# Side-chain swaps in a minibinder against a DUF7668 protein

A proline one residue from the end of the chain is the landmark of this site on a DUF7668 domain-containing protein from Bacillota. Nearby lie a helix and a loop bearing tyrosine and leucine. The structures here were all predicted, and every binding outcome was inferred from them rather than measured.

Target sequence, possibly one domain of the protein: MTEQHREQAIETVKNILHVLHEKRYEDLPSCVDEMEFDDTETIRECIQGTLEMNDFDAFDEYGVPCSFQPQYEYHHEVRFYEYSDASGFAVDYELTSGGELTYLCLQLIFLYRDGGLKRIFHTIDPQ

Starting minibinder, 63 residues: GIYYIILTKRQFEELIEFLEKNYPKSLGQMIVEKLGDNYKLEIKSPRLYKFLKQILKKIDEQQ

Predicted starting complex, target first:
Amino acid sequence: MTEQHREQAIETVKNILHVLHEKRYEDLPSCVDEMEFDDTETIRECIQGTLEMNDFDAFDEYGVPCSFQPQYEYHHEVRFYEYSDASGFAVDYELTSGGELTYLCLQLIFLYRDGGLKRIFHTIDPQ
Amino acid sequence: GIYYIILTKRQFEELIEFLEKNYPKSLGQMIVEKLGDNYKLEIKSPRLYKFLKQILKKIDEQQ
Repeated sequence: MTEQHREQAIETVKNILHVLHEKRYEDLPSCVDEMEFDDTETIRECIQGTLEMNDFDAFDEYGVPCSFQPQYEYHHEVRFYEYSDASGFAVDYELTSGGELTYLCLQLIFLYRDGGLKRIFHTIDPQ
Repeated sequence: GIYYIILTKRQFEELIEFLEKNYPKSLGQMIVEKLGDNYKLEIKSPRLYKFLKQILKKIDEQQ
């Protein structure tokens, strides 16, 4: 994984966070090359249900400072996980609202391809 | 680590209803044991544990 790959992955996270912050779920497919599982209406229903249950308004943008201490040494940043077969890497990003952890994680998959990365939206869940 | 949550019947029913609707995969990641009138959840994921504790806090506030 190169520095350029890391920068591309971070840019993808930023774009997704902006879309989620504005609740423009129908625009999520434009941030990636493939949506692996959920359709955008399912994503909207799950996220809005979770935000409403917890009295959160919206997810924060990327890089918004938070007042919480990290619960995992590496969890308040973009985390990179390279696949052992060298086919690509996964990215995790802990989602916050108003600077508080929601305990939902954005999970993306990036596969190496000629001339770049294939960007895949995997899920947003508490796993 | 392994995490445990003990629930009343009401807490369990409301939590399961929420999870079945929104995160059915997470429901399959838990071991559930009935202990008399209560329920015991066994959870291996620290994020899922914290997520459930957050939801339960809100469920309790609505009582």

That proline, the target's P126, touched binder residues Y23, R47, L48 and F51. Each variant was made from the running best and compared with it, and every swap was in the binder.

## 1. N22→F

N22, on helix 1, lay against the target's C46. With phenylalanine there, computed binding went up. The ring reached target E45 and G49 as well as C46, and binder Y23 gained a hydrogen bond to the C46 backbone. Glycine leaves an open patch on a helix, which a flat ring probably covered well. This became the running best.

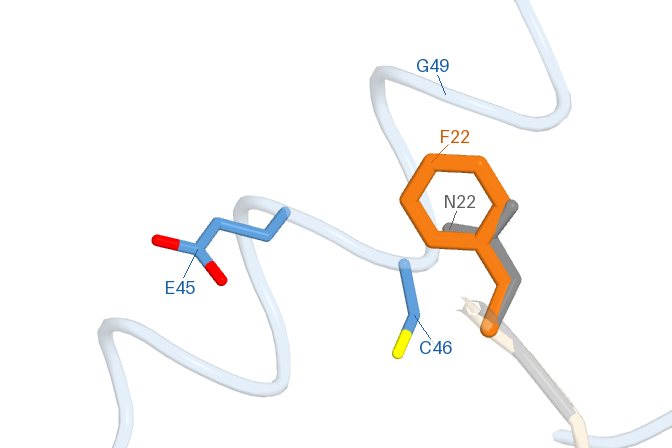
N22→F beside target E45, C46 and G49, with the old side chain gray, the new one orange and target residues blue. Dashes in these pictures mark polar contacts in a single prediction; the text counts only contacts that most of the models share.

## 2. Q29→N

Q29, on helix 2, hydrogen-bonded to the target's terminal Q127. The swap was predicted to be neutral. The shorter asparagine only grazed Q127, suggesting that the bond had been worth little. The running best kept glutamine.

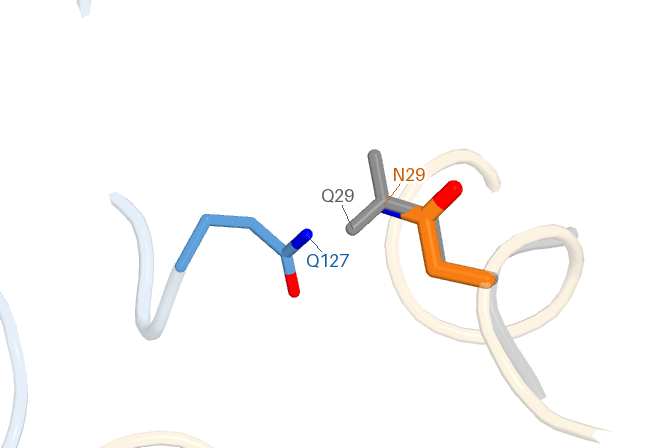
Q29→N beside target Q127.

## 3. F22→H, Y23→R, L48→R, Q62→H

F22 covered target E45, C46 and G49. Y23, in a loop, hydrogen-bonded to target T50 and the C46 backbone and touched L104, D125 and P126. L48, on helix 3, met P126 through packing and a backbone hydrogen bond, while Q62 had no lasting contact.

The modelled interaction got much weaker. H22 retained only G49, R23 traded its packing for polar contacts with target T50 and I124, and R48 and H62 merely brushed the target. Lost nonpolar contact was a plausible cause, though no single swap could be blamed.

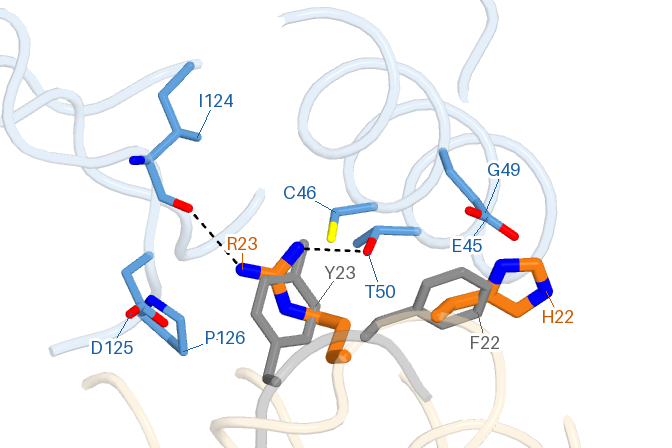
Y23→R and F22→H with target E45, C46, G49, T50, I124, D125 and P126.

## 4. K50→Q

K50, on helix 3, rested against the target's Y103. The ranking hardly moved. Glutamine kept that contact and added target Q71 and Y72, so the positive charge seemed dispensable and the extra reach of little value. Lysine stayed.

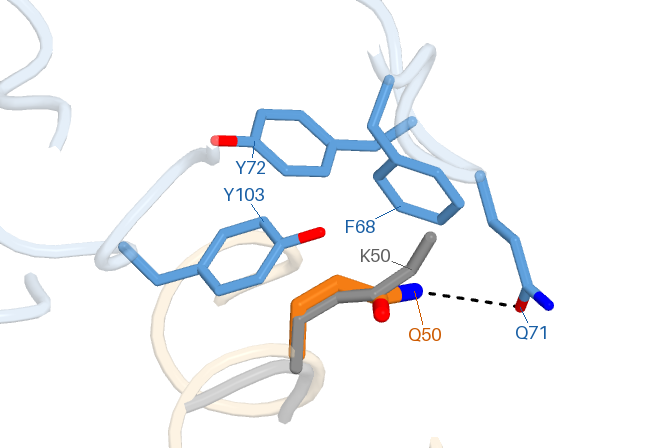
K50→Q with target F68, Q71, Y72 and Y103.

## 5. F51→L

F51, on helix 3, sat among target T50, Y103, L104 and P126. Leucine came out far behind in the prediction, and the binder could not be placed reliably. Hydrophobicity alone was apparently insufficient, and the pocket may have needed a broad, flat ring.

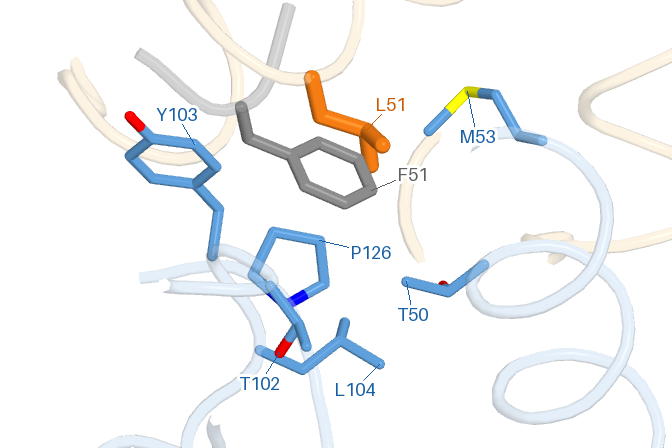
F51→L with target T50, M53, T102, Y103, L104 and P126.

## 6. Y23→N, K50→Y, F51→Y, I55→W

Y23 bridged the target's helix and tail, K50 touched Y103, and F51 filled the pocket beside it. I55, further along helix 3, leaned on target M53.

Computed binding fell sharply. Y50 and Y51 gained hydrogen bonds to target Q71 and T50, respectively, and W55 still touched M53, but N23 scarcely reached the tail. The new bonds may not have repaid the loss of the ring at 23, though the other swaps could also have hurt.

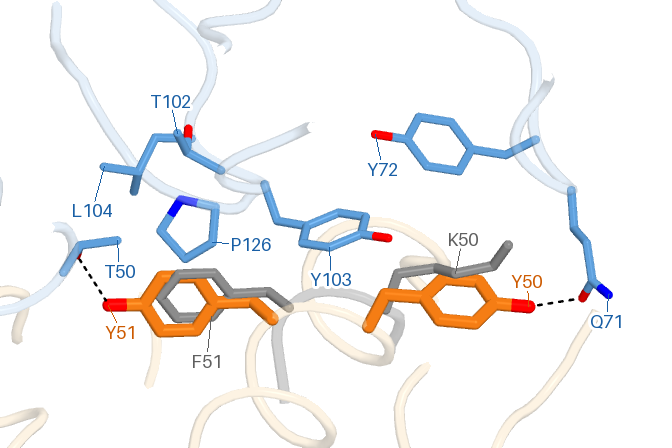
F51→Y and K50→Y with target T50, Q71, Y72, T102, Y103, L104 and P126.

## 7. Y23→W, R47→Q, L48→D, F51→Y

R47, on helix 3, formed a salt bridge with target E94, hydrogen-bonded to the Q127 backbone and lay along Y103, C105 and P126. Y23, L48 and F51 also bordered that proline.

This variant ranked far worse and gave no trustworthy binding mode. Glutamine could not form the salt bridge, and aspartate put a charge where leucine had met proline. Either might have contributed, but the effects could not be separated.

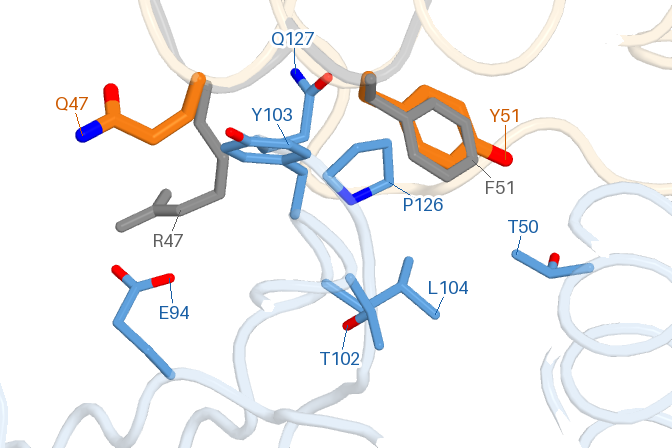
R47→Q and F51→Y, superimposed on the earlier complex, with target T50, E94, T102, Y103, L104, P126 and Q127.

## 8. S26→F, R47→M, K50→P, F51→L

S26, on helix 2, hydrogen-bonded to target Q127. R47 paired with E94, and K50 and F51 both touched Y103.

The set was predicted to be strongly deleterious, leaving the binder's position uncertain. F51→L had done as much alone, and a proline within helix 3 and the loss of arginine's charge may have added to the damage.

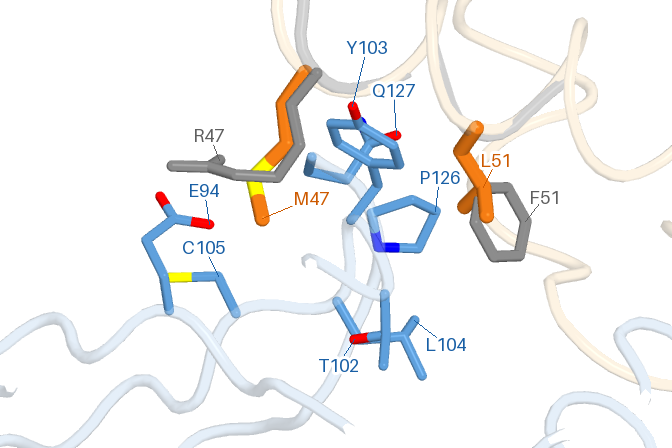
R47→M and F51→L, superimposed on the earlier complex, with target E94, T102, Y103, L104, C105, P126 and Q127.

## 9. Y23→D, L48→R, K50→S, F51→A

Y23, L48 and F51 surrounded the target's P126, with K50 off to the side at Y103. Computed binding dropped steeply, and no dependable complex emerged. Replacing the proline's nonpolar neighbours with charged or tiny side chains probably dismantled the core of the interface.

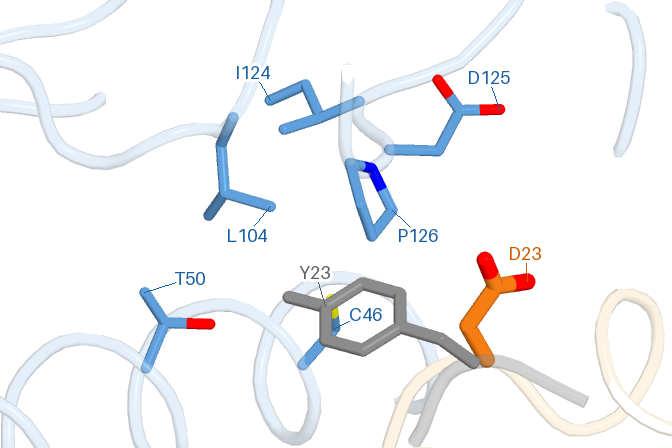
Y23→D with target C46, T50, L104, I124, D125 and P126.

## 10. S26→Q, R47→H, L48→Y, I55→Y

S26 bonded to target Q127, R47 to E94 and L48 to the P126 backbone, while I55 touched M53. The variant finished well behind in the prediction.

Q26 and Y48 touched P126 without the old hydrogen bonds, and Y55 stayed on M53. H47 made extensive contacts, including target Y74, but offered E94 only a hydrogen bond. Losing the salt bridge and the backbone pairing at 48 may have outweighed those additions.

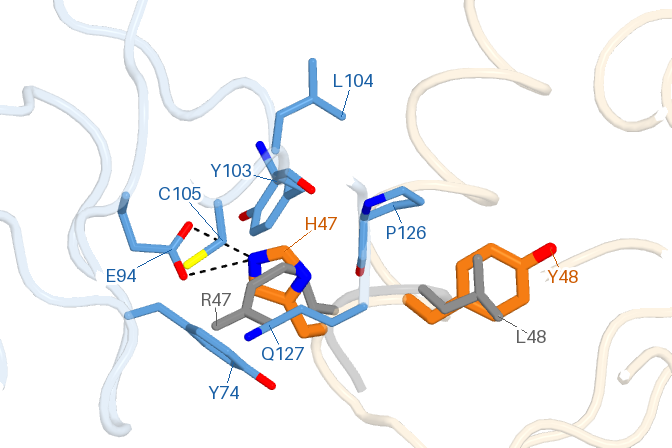
R47→H and L48→Y with target Y74, E94, Y103, L104, C105, P126 and Q127.

## 11. F22→Y, Y23→W, Q29→N, K40→R

F22 covered the target helix around G49, Y23 spanned from T50 to P126, and Q29 bonded to Q127. K40, on strand 3, had no persistent target contact.

The modelled interaction got stronger, and all four swaps entered the running best. Y22 kept the same partners, N29 rested against Q127, and R40 stayed clear. W23 gave up the bond to the C46 backbone but kept the one to T50, and nestled against C46, L104, I124, D125 and P126. Binder Q54 switched its backbone partner from target T102 to L101. The larger ring at 23 was a plausible source of the gain, but it was never tested alone.

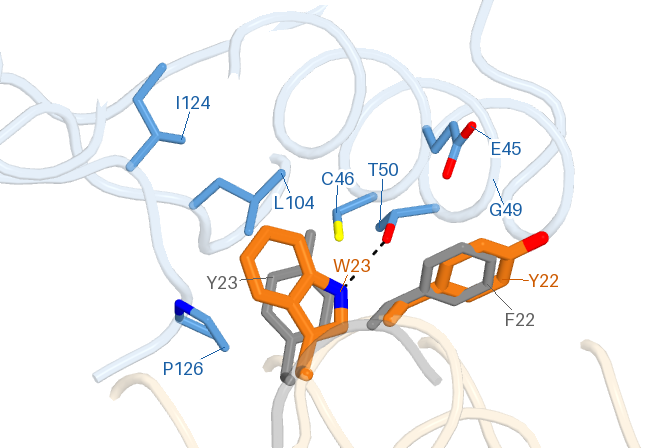
Y23→W and F22→Y with target E45, C46, G49, T50, L104, I124 and P126.

## 12. K50→V

K50 still lay against target Y103. With valine, computed binding went down. V50 touched Y72 and Y103, but binder Q54, a turn away, lost its hydrogen bonds to target N54 and L101 and its contact with F56. Unlike lysine or glutamine, valine is β-branched and ill suited to helices, so it may have disturbed this stretch.

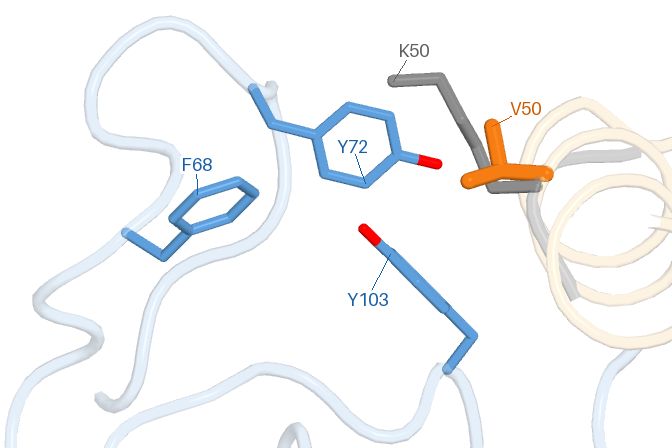
K50→V with target F68, Y72 and Y103.

## 13. S45→A, R47→E, F51→H, Q54→I

S45, in a loop, skimmed the target's tail, R47 paired with E94, and F51 occupied its pocket. Q54, on helix 3, bonded to target N54 and L101 and touched F56 and Y103.

The variant ranked much worse, and the binder adopted a different pose. A45 lost contact, E47 moved to target T50 and N54, H51 bonded to C46 and T50, and I54 landed on E45 and C46. Repulsion between E47 and the target's E94 could have encouraged the shift.

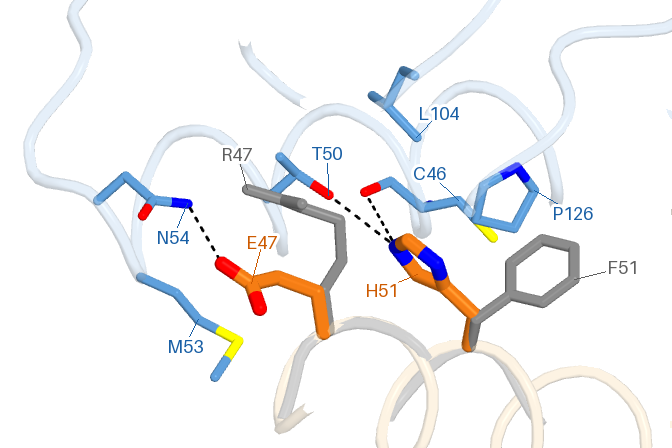
R47→E and F51→H, with the old and new binders superimposed, near target C46, T50, M53, N54, L104 and P126.

## 14. F51→W

F51 contacted target T50, Y103, L104 and P126. Tryptophan was predicted to be highly deleterious. It kept the other partners but lost L104, suggesting that the larger ring could not seat fully. Aromatic character was evidently not enough either.

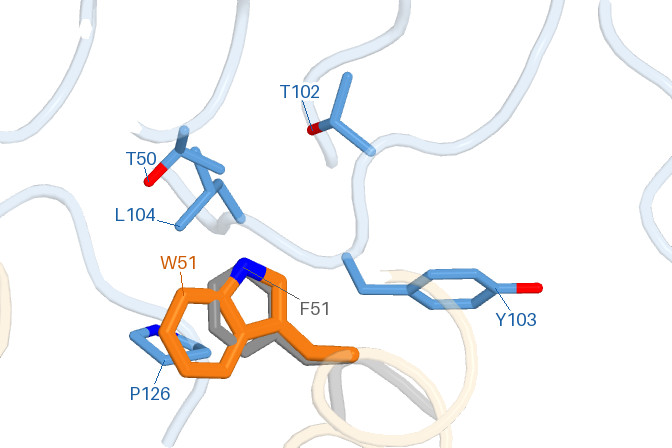
F51→W with target T50, T102, Y103, L104 and P126.

## 15. F51→V

Valine replaced the same ring between the target's helix and P126. The modelled interaction weakened greatly, with no credible placement of the binder. Like leucine, valine probably left too much of the pocket empty.

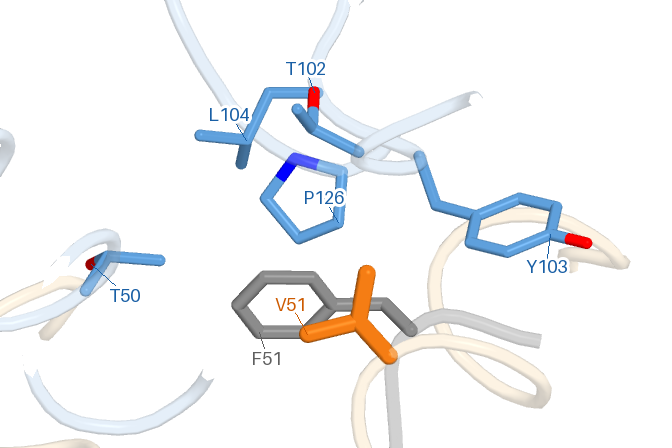
F51→V with target T50, T102, Y103, L104 and P126.

## 16. W23→Y, S26→Y, P46→E, Q54→M

W23 stretched from target C46 to P126, S26 bonded to Q127, and Q54 bonded to N54 and L101. P46, on helix 3, made no regular contact.

The prediction put this variant far behind. Y23 kept only its T50 bond and P126 contact, Y26 bonded to target D125 instead of Q127, and E46 stayed clear. M54 preserved the packing but not the hydrogen bonds. Tyrosine had served at 23 before, so the reversion alone seemed unlikely to explain so large a drop.

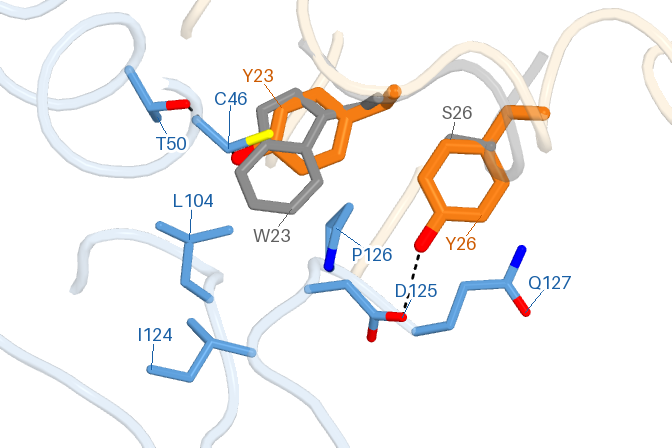
W23→Y and S26→Y with target C46, T50, L104, I124, D125, P126 and Q127.

## 17. F51→R

Arginine took the place of the ring that touched target T50, Y103, L104 and P126. Computed binding went far down, and the model settled on no reliable arrangement. A flexible, charged side chain was presumably a poor match for this largely nonpolar pocket.

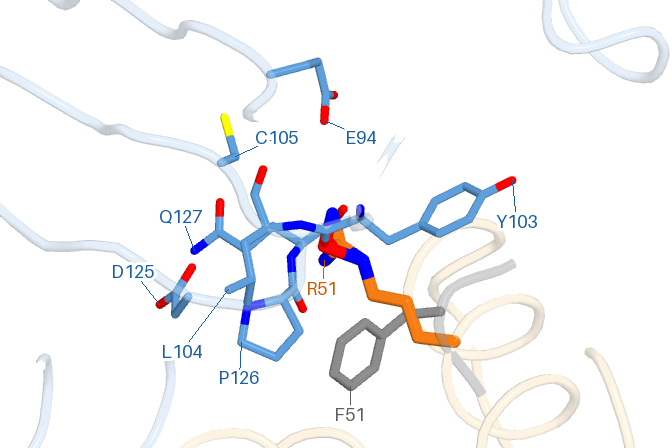
F51→R with target E94, Y103, L104, C105, D125, P126 and Q127.

## What the target wants

Variant 11 was the overall best, ranking far better than the start with a confidently predicted interface. It carried N22→Y (by way of phenylalanine), Y23→W, Q29→N and K40→R.

Final sequence: GIYYIILTKRQFEELIEFLEKYWPKSLGNMIVEKLGDNYRLEIKSPRLYKFLKQILKKIDEQQ

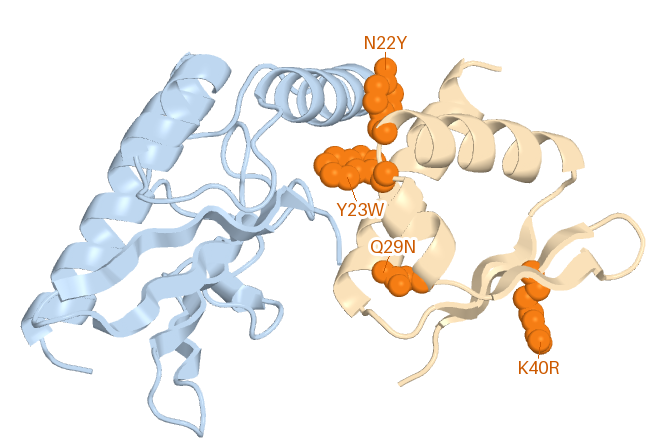
The final complex, with the target pale blue, the binder pale orange and side chains that differ from the start as orange spheres.

The predictions most clearly favor phenylalanine at binder position 51, among target T50, Y103, L104 and P126. Smaller, larger and charged replacements each fared much worse alone. They also favor an aromatic ring at 22 over the target's G49, and a ring at 23 that bridges helix and tail while hydrogen-bonding to T50, with tryptophan in the best design.

Evidence from combined swaps supports keeping R47 for target E94, L48 for P126, S26 for Q127 and Q54 for N54 and the nearby loop backbone. Binder F18, I55 and K58 covered target M53, with K58 also pairing with D55, though none was tested alone.

Position 29 tolerated either amide, and position 50 accepted lysine or glutamine but did worse with valine. The predictions argue against charges in place of the nonpolar residues around P126, and against trading close packing there for extra polar contacts.